The target is the transcriptional regulator WhiB: MFTEELRVRDPWKQYANCLGVDPDLFFPERGASTKEAKRVCGACVVRSECLEYALANGEKFGIWGGMSERERRRVRRERAEARREASESATA

The starting antibody Fv, numbered sequentially along each chain: VH: QVQLVQSGAEVQKPGASVKVSCKASGYTSTSYLVNWVRQATGQGLEWMGWMRLDEDLTGYAQKFQGRVTLTRNTSISTAYMELTSLRSEDTAVYYCATPHLSNPEGGAAFAYWGQGTLVTVSS VL: DIQLTQSPSSLSASVGDSVTITCRASQGINKLLAWYQQRPGKVPEVLIYATSNLESGVPSRFSGSGSGTDFTLTISSLQPEDVATYYCQKNYGASFTFGQGTRLEIK

Co-folded model of the target and the binder:
Amino acid sequence: MFTEELRVRDPWKQYANCLGVDPDLFFPERGASTKEAKRVCGACVVRSECLEYALANGEKFGIWGGMSERERRRVRRERAEARREASESATA
Amino acid sequence: QVQLVQSGAEVQKPGASVKVSCKASGYTSTSYLVNWVRQATGQGLEWMGWMRLDEDLTGYAQKFQGRVTLTRNTSISTAYMELTSLRSEDTAVYYCATPHLSNPEGGAAFAYWGQGTLVTVSS
Amino acid sequence: DIQLTQSPSSLSASVGDSVTITCRASQGINKLLAWYQQRPGKVPEVLIYATSNLESGVPSRFSGSGSGTDFTLTISSLQPEDVATYYCQKNYGASFTFGQGTRLEIK
Repeated sequence: MFTEELRVRDPWKQYANCLGVDPDLFFPERGASTKEAKRVCGACVVRSECLEYALANGEKFGIWGGMSERERRRVRRERAEARREASESATA
Repeated sequence: QVQLVQSGAEVQKPGASVKVSCKASGYTSTSYLVNWVRQATGQGLEWMGWMRLDEDLTGYAQKFQGRVTLTRNTSISTAYMELTSLRSEDTAVYYCATPHLSNPEGGAAFAYWGQGTLVTVSS
Repeated sequence: DIQLTQSPSSLSASVGDSVTITCRASQGINKLLAWYQQRPGKVPEVLIYATSNLESGVPSRFSGSGSGTDFTLTISSLQPEDVATYYCQKNYGASFTFGQGTRLEIK
């Protein structure tokens, strides 16, 4: 399903480095290493597109664009804080 | 245009190490994967690994795990391949190569190649 | 790791002939497969990327096709300068493996 979603919706997905790799690699069990999944994402020419796709669609699980669920939550929080701060400055 | 310029030929003894450099230049910015490929005389191409120039991240072919180390110096856009515990069968031409980084339809195909660096391992 | 096996290992053909080189993957792969030409004494050069896309500046007599485990490079109207070794390569996943190569000679 993860790999299928990458292939169907957007043209960049067909160039993803994870196509044909066992999708379970990108959904590690609690406490399992993410190193191999991140290595596959590290060699992906569309890594940035994949990450932005996951952030935009609110993907909660798995490794996307070389980032874990925790790392993506941090990025979303940081971006939300930056937007809030910019909005408060403009209205003040 | 992207160009990959490699360091010169090396002669080494068995058991030594060698470090080959690959400098990327050109006005097209790339954040990109530098791959290393070797070819013994009269033999096929053998992929060794990749390193990103934009971050400290590498991947190694299983055959070379533990003997090859890929590093970079981002300030001069240079990737390095170091191979240790050299043996005579490591005698080969070593290439660096990168994909077409502005064309995602190209995938990871190696569009730019360095000129190659001959490493000779002999007593 | 996925292995790529090329057939034939070598071939000899005449100028004007059409030749086909095959690349078989040990398990199914997607279309991220490239073909390279290495002329004697030269560095490899990409011919085809993503199965069937011709690299800029490559003559149209070169073409690629395939899916799953079976991929082909076809050279129509063979020219003297096509004397080279040809390699396929899988360009995704954990390894970017090359096939063992196919040497093409012109009679």

All structures and binding effects here are computed, not measured.

## Variant 1

Lysine replaces VH Thr58, which grazes target Arg39, and aspartate replaces VL Gly93, whose backbone hydrogen-bonds to target Asn17. The pair is expected to weaken binding and is dropped. No reliable pose emerges, so contacts cannot explain the loss.

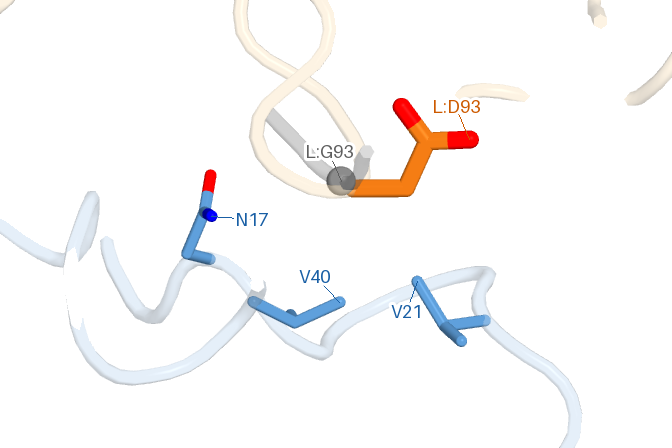
Aspartate (orange) in place of VL Gly93 (gray), overlaid on the earlier pose beside target Asn17, Val21 and Val40 (blue). The close-ups each come from a single predicted structure, whose polar contacts are dashed; the description keeps to bonds found in a majority of the models.

## Variant 2

Arginine replaces VL Asn30, which touches target Leu19, and isoleucine replaces VL Tyr92, which covers target Asn17, Leu19 and Gly20. The complex is expected to be about as stable, and neither swap is kept. Both new residues meet Leu19, and VH Asp54 gains a salt bridge to target Arg47. Lost Asn17 packing and the arginine's proximity to target Arg7 may offset this.

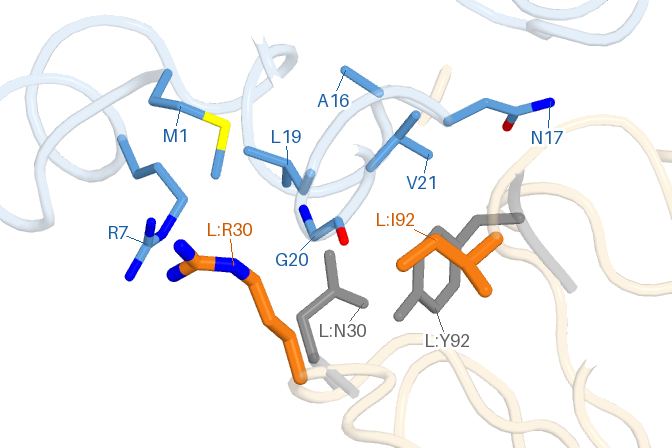
VL Arg30 and Ile92 replacing asparagine and tyrosine, near target Arg7, Leu19 and Gly20.

## Variant 3

Tryptophan replaces VL Asn30, beside target Leu19, and threonine replaces VL Gly93, bonded to target Asn17. In essence, predicted binding stays as it was, as does the working design. Tryptophan reaches target Gly20 while VL Tyr92 loses it. Threonine preserves the Asn17 bonds, which use its backbone.

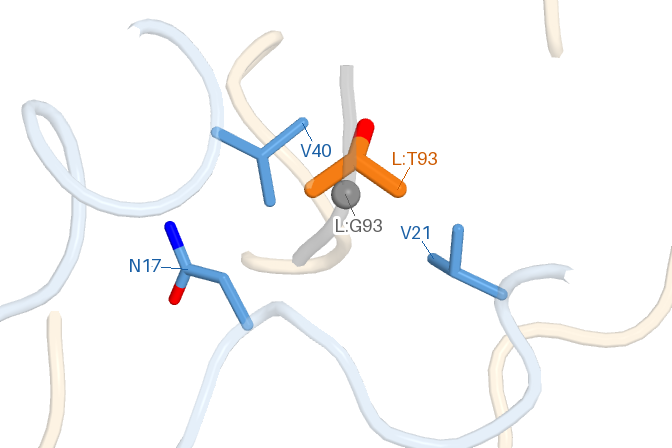
Threonine in place of VL Gly93, near target Asn17.

## Variant 4

Threonine replaces VH Trp50, which lies against target Arg39, Gly42 and Ala43, and phenylalanine replaces VL Tyr92, on target Asn17, Leu19 and Gly20. With these in place, the Fv is predicted to bind worse, and both are discarded. The pose is too uncertain to read, though losing the broad indole is a plausible cause.

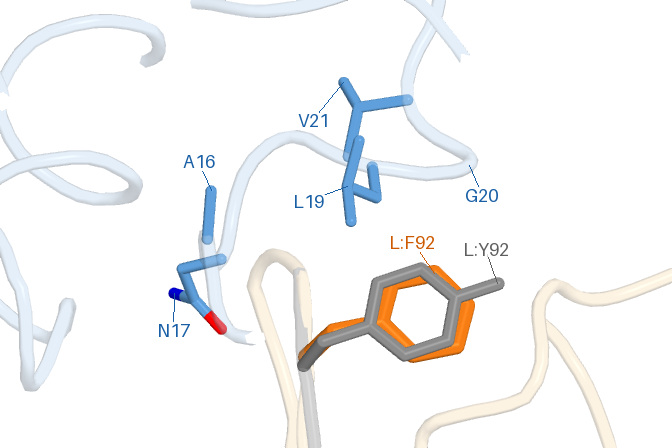
Phenylalanine in place of VL Tyr92, near target Asn17, Leu19 and Gly20.

## Variant 5

Phenylalanine replaces VH Leu57, which skims target Lys38, Gly42 and Arg47, and serine replaces VL Ile29, which has no lasting contact. This Fv is predicted to engage WhiB more tightly and becomes the working design. The ring rests on target Lys38, Arg39 and Gly42, serine brushes target Gly20, and VH Asp54 pairs with Arg47. A flat ring probably suits the helix surface that glycine leaves open, though neither swap is tested alone.

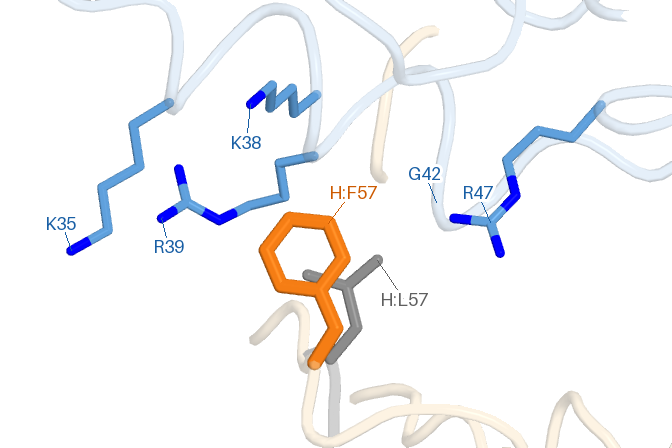
Phenylalanine in place of VH Leu57, near target Lys38, Arg39 and Gly42.

## Variant 6

Leucine returns in place of VH Phe57, on that helix, and valine replaces VL Ser29, near target Gly20. The computed verdict is an impaired binder, so the working design stands. Leucine again only skims the helix, and valine makes no steady contact. This mirrors the previous variant without separating the two positions.

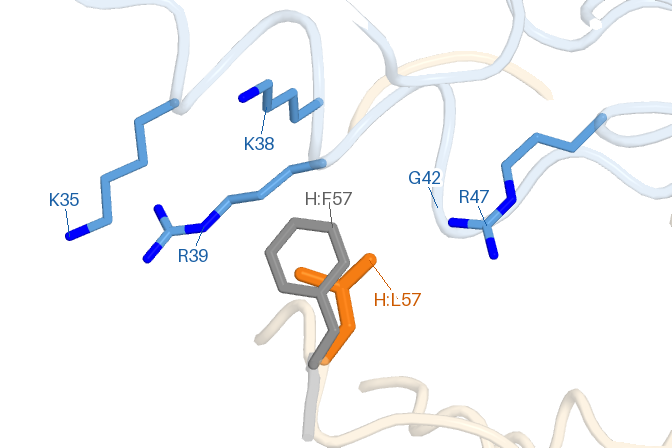
Leucine in place of VH Phe57, near target Lys38, Arg39 and Gly42.

## Variant 7

Threonine replaces VL Asn91, which grazes target Asn17, and tryptophan replaces VL Phe96, which touches target Ala43. The swaps are expected to improve binding, and both join the working design. Each keeps the same partner, while VL Leu32 loses contact with Asn17. The larger ring may cover the small alanine better, but the contacts offer no clear explanation.

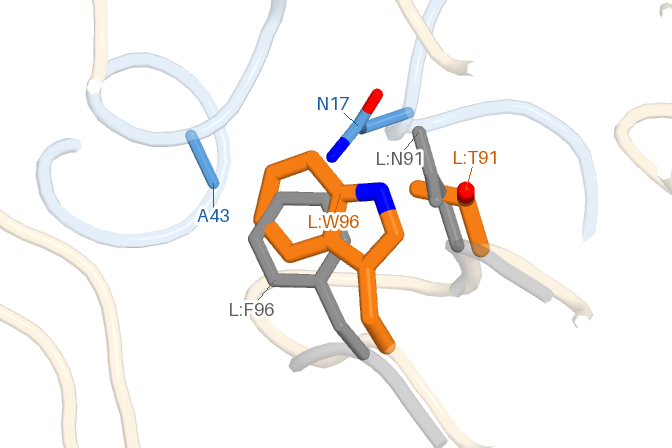
VL Thr91 and Trp96 replacing asparagine and phenylalanine, near target Asn17 and Ala43.

## Variant 8

Lysine replaces VH Leu33, which sits against target Ala43 and Val45, and threonine replaces VH Gly107, which scarcely reaches Val45. The pair is expected to weaken the complex greatly and is dropped. Lysine hydrogen-bonds to the Ala43 backbone and threonine meets Val45, but VH Arg52 loses its hold on target Gly42 and Arg47. Putting a charge on this nonpolar patch probably costs more than the new bond repays.

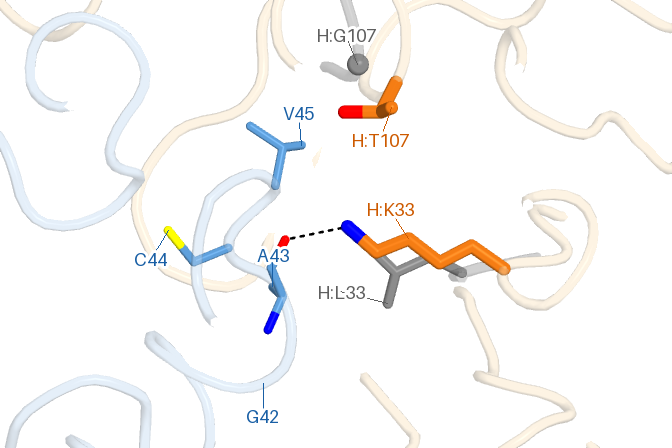
VH Lys33 and Thr107 replacing leucine and glycine, near target Ala43 and Val45.

## Variant 9

Lysine replaces VH Gly107, near target Val45, and methionine replaces VL Tyr92, which now covers target Gly20 and Val21 and hydrogen-bonds to the Gly20 backbone. Their net effect is to reduce predicted binding, and neither is kept. Methionine retains only the Gly20 packing. Lysine meets Val45 as VH Pro99 loses it, and the VH Asp54 salt bridge disappears, suggesting that added bulk unsettles the VH contacts.

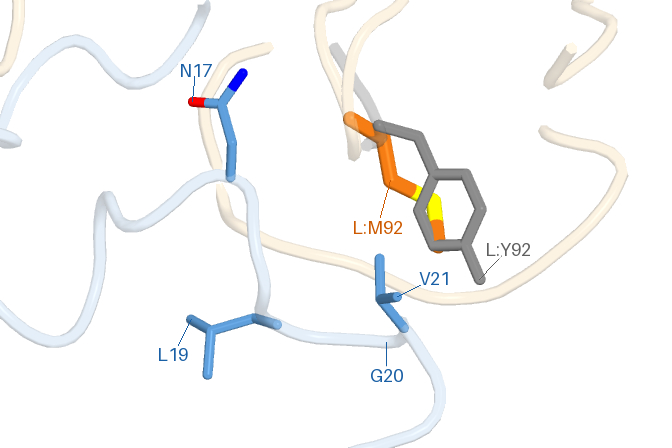
Methionine in place of VL Tyr92, near target Gly20 and Val21.

## Variant 10

Methionine replaces VH Phe57, on target Lys38, Arg39 and Gly42, and phenylalanine replaces VL Leu32, on target Tyr15. With both present, the Fv is modelled to bind worse and is set aside. The new VL ring spreads over target Gln14, Tyr15, Ala16 and Leu19, but methionine holds only Gly42. The lost helix coverage may outweigh the gain.

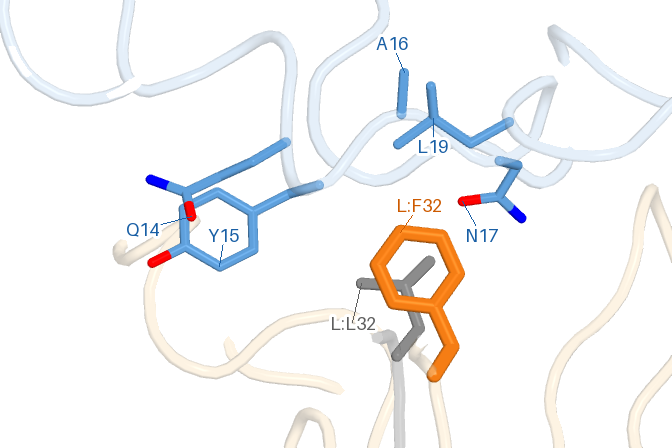
Phenylalanine in place of VL Leu32, near target Gln14, Tyr15 and Leu19.

## Variant 11

Tryptophan replaces VL Leu32, against target Tyr15, and valine replaces VL Tyr92, against target Gly20 and Val21. This Fv is predicted to engage far less tightly than the working design, which stands. Tryptophan touches target Gln14 and Tyr15, while valine loses the hydrogen bond and hardly reaches its partners. VH Arg52 and Phe57 also lose contacts, so the swaps may shift the whole Fv.

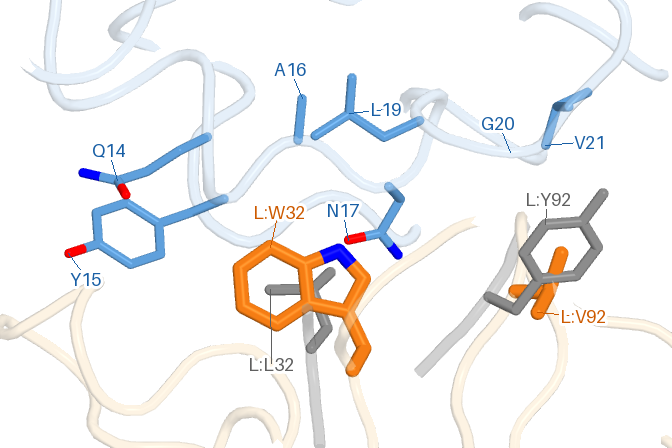
VL Trp32 and Val92 replacing leucine and tyrosine, near target Tyr15, Gly20 and Val21.

## Variant 12

Arginines replace VL Ser29, which brushes target Leu19 and Gly20, and VL Tyr92, on target Gly20 and Val21. The predicted verdict is a severely impaired binder, and both are dropped. VL Arg92 keeps the hydrogen bond and Val21 contact but loses the Gly20 packing, and VL Arg29 merely grazes Gly20. Neither finds a salt bridge, so shedding water from these charges may go unrewarded.

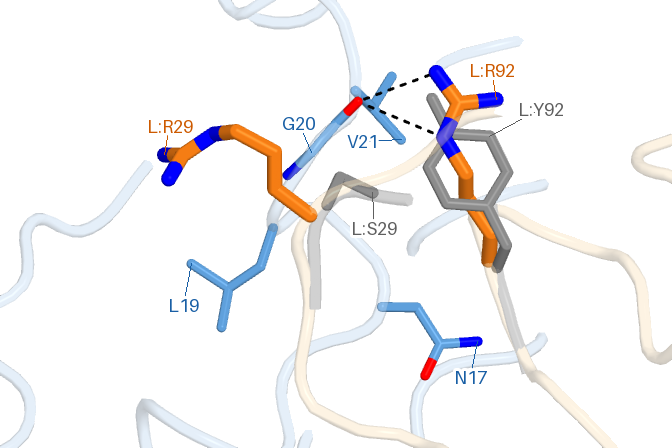
Arginines in place of VL Ser29 and Tyr92, near target Leu19, Gly20 and Val21.

## Variant 13

Alanine replaces VH Thr58, which grazes target Arg39, and leucine replaces VH Pro104, which touches target Glu49. The swaps are expected to improve binding, and both enter the working design. Alanine makes no lasting contact, leucine settles against target Pro11 and Trp12, and VH Arg52 gains a hydrogen bond to the target Cys44 backbone. Covering the nonpolar proline and tryptophan is a likely benefit, though alanine may contribute.

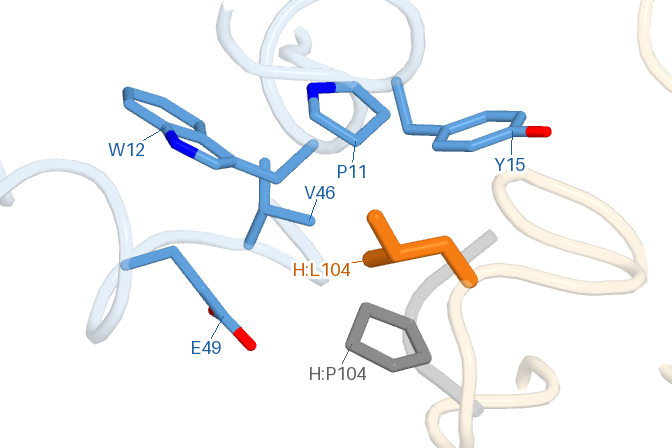
Leucine in place of VH Pro104, near target Pro11, Trp12 and Glu49.

## Variant 14

Phenylalanines replace VH Tyr32, which has no steady contact, and VL Tyr92, on target Gly20 and Val21. The complex is expected to remain about as strong, and neither is adopted. VH Phe32 stays clear of the target, while VL Phe92 keeps the packing without the hydrogen bond. That hydroxyl seems dispensable, which points to the loss of VH Trp50 as the trouble in variant 4.

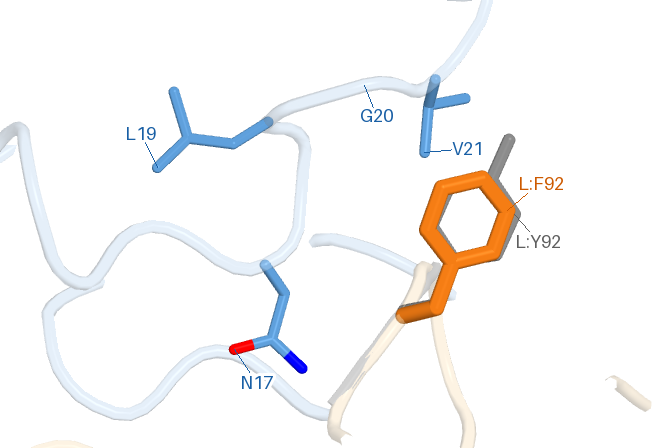
Phenylalanine in place of VL Tyr92, near target Gly20 and Val21.

## Variant 15

Proline returns in place of VH Leu104, on target Pro11 and Trp12, and serine replaces VL Leu32, on target Tyr15. What this does is reduce predicted binding, so both leucines stay. Proline falls back to target Glu49, and serine scarcely reaches Tyr15. New backbone bonds from VL Asn30 and Lys31 apparently cannot repay the lost nonpolar packing.

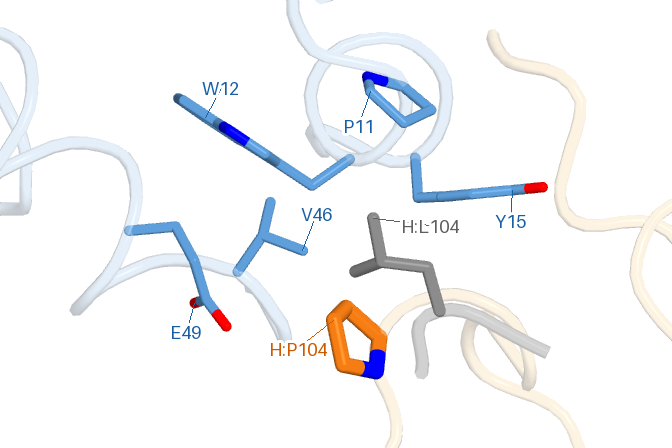
Proline in place of VH Leu104, near target Pro11, Trp12 and Glu49.

## Variant 16

Asparagine replaces VL Leu32, on target Tyr15, and histidine replaces VL Tyr92, on target Gly20 and Val21. With these in place, the Fv is predicted to bind about the same, and the working design stands. Asparagine lies against Tyr15 and hydrogen-bonds to its backbone. This may balance histidine's faint Gly20 contact and a lost bond between VL Gly93 and target Asn17.

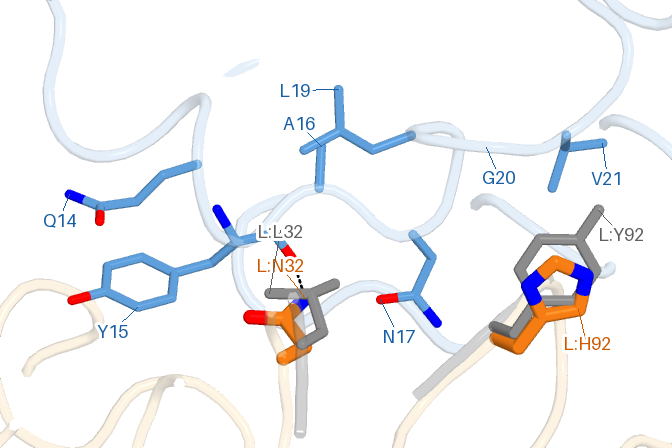
VL Asn32 and His92 replacing leucine and tyrosine, near target Tyr15 and Gly20.

## What WhiB wants from a binder

The best design is variant 13: VH: QVQLVQSGAEVQKPGASVKVSCKASGYTSTSYLVNWVRQATGQGLEWMGWMRLDEDFAGYAQKFQGRVTLTRNTSISTAYMELTSLRSEDTAVYYCATPHLSNLEGGAAFAYWGQGTLVTVSS VL: DIQLTQSPSSLSASVGDSVTITCRASQGSNKLLAWYQQRPGKVPEVLIYATSNLESGVPSRFSGSGSGTDFTLTISSLQPEDVATYYCQKTYGASWTFGQGTRLEIK

It carries VH Phe57, Ala58 and Leu104 with VL Ser29, Thr91 and Trp96. It is predicted to bind far better than the start, with moderate confidence in the modelled interface.

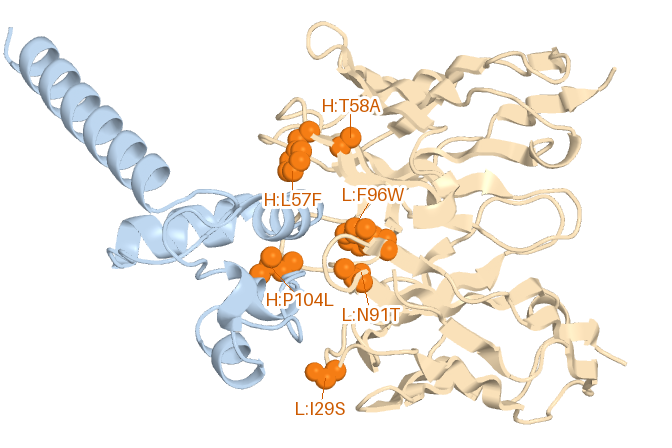
The final complex, with WhiB pale blue, the Fv pale orange and the changed side chains as orange spheres.

Because the swaps come in pairs, preferences at single positions are inferences. The predictions favor aromatic rings over the target helix from Lys38 to Ala43, supplied by VH Trp50, VH Phe57 and VL Trp96. They also favor nonpolar side chains at VH 33, against target Ala43, and VH 104, against target Pro11 and Trp12. VH Pro99 and Leu101 cover target Val45. Polar support comes from VH Asp54 and Glu55 pairing with target Arg47, VH Arg52 bonding to the target backbone, and the VL Gly93 backbone meeting target Asn17.

Against target Tyr15, VL 32 appears to suit a medium-sized residue such as leucine or asparagine. Beside target Gly20, VL 92 keeps tyrosine, though variants with phenylalanine, isoleucine or histidine can fare similarly. The predictions disfavor giving up the VH rings, enlarging VH Gly107, or adding charge at VH 33 and 58 or VL 29, 92 and 93.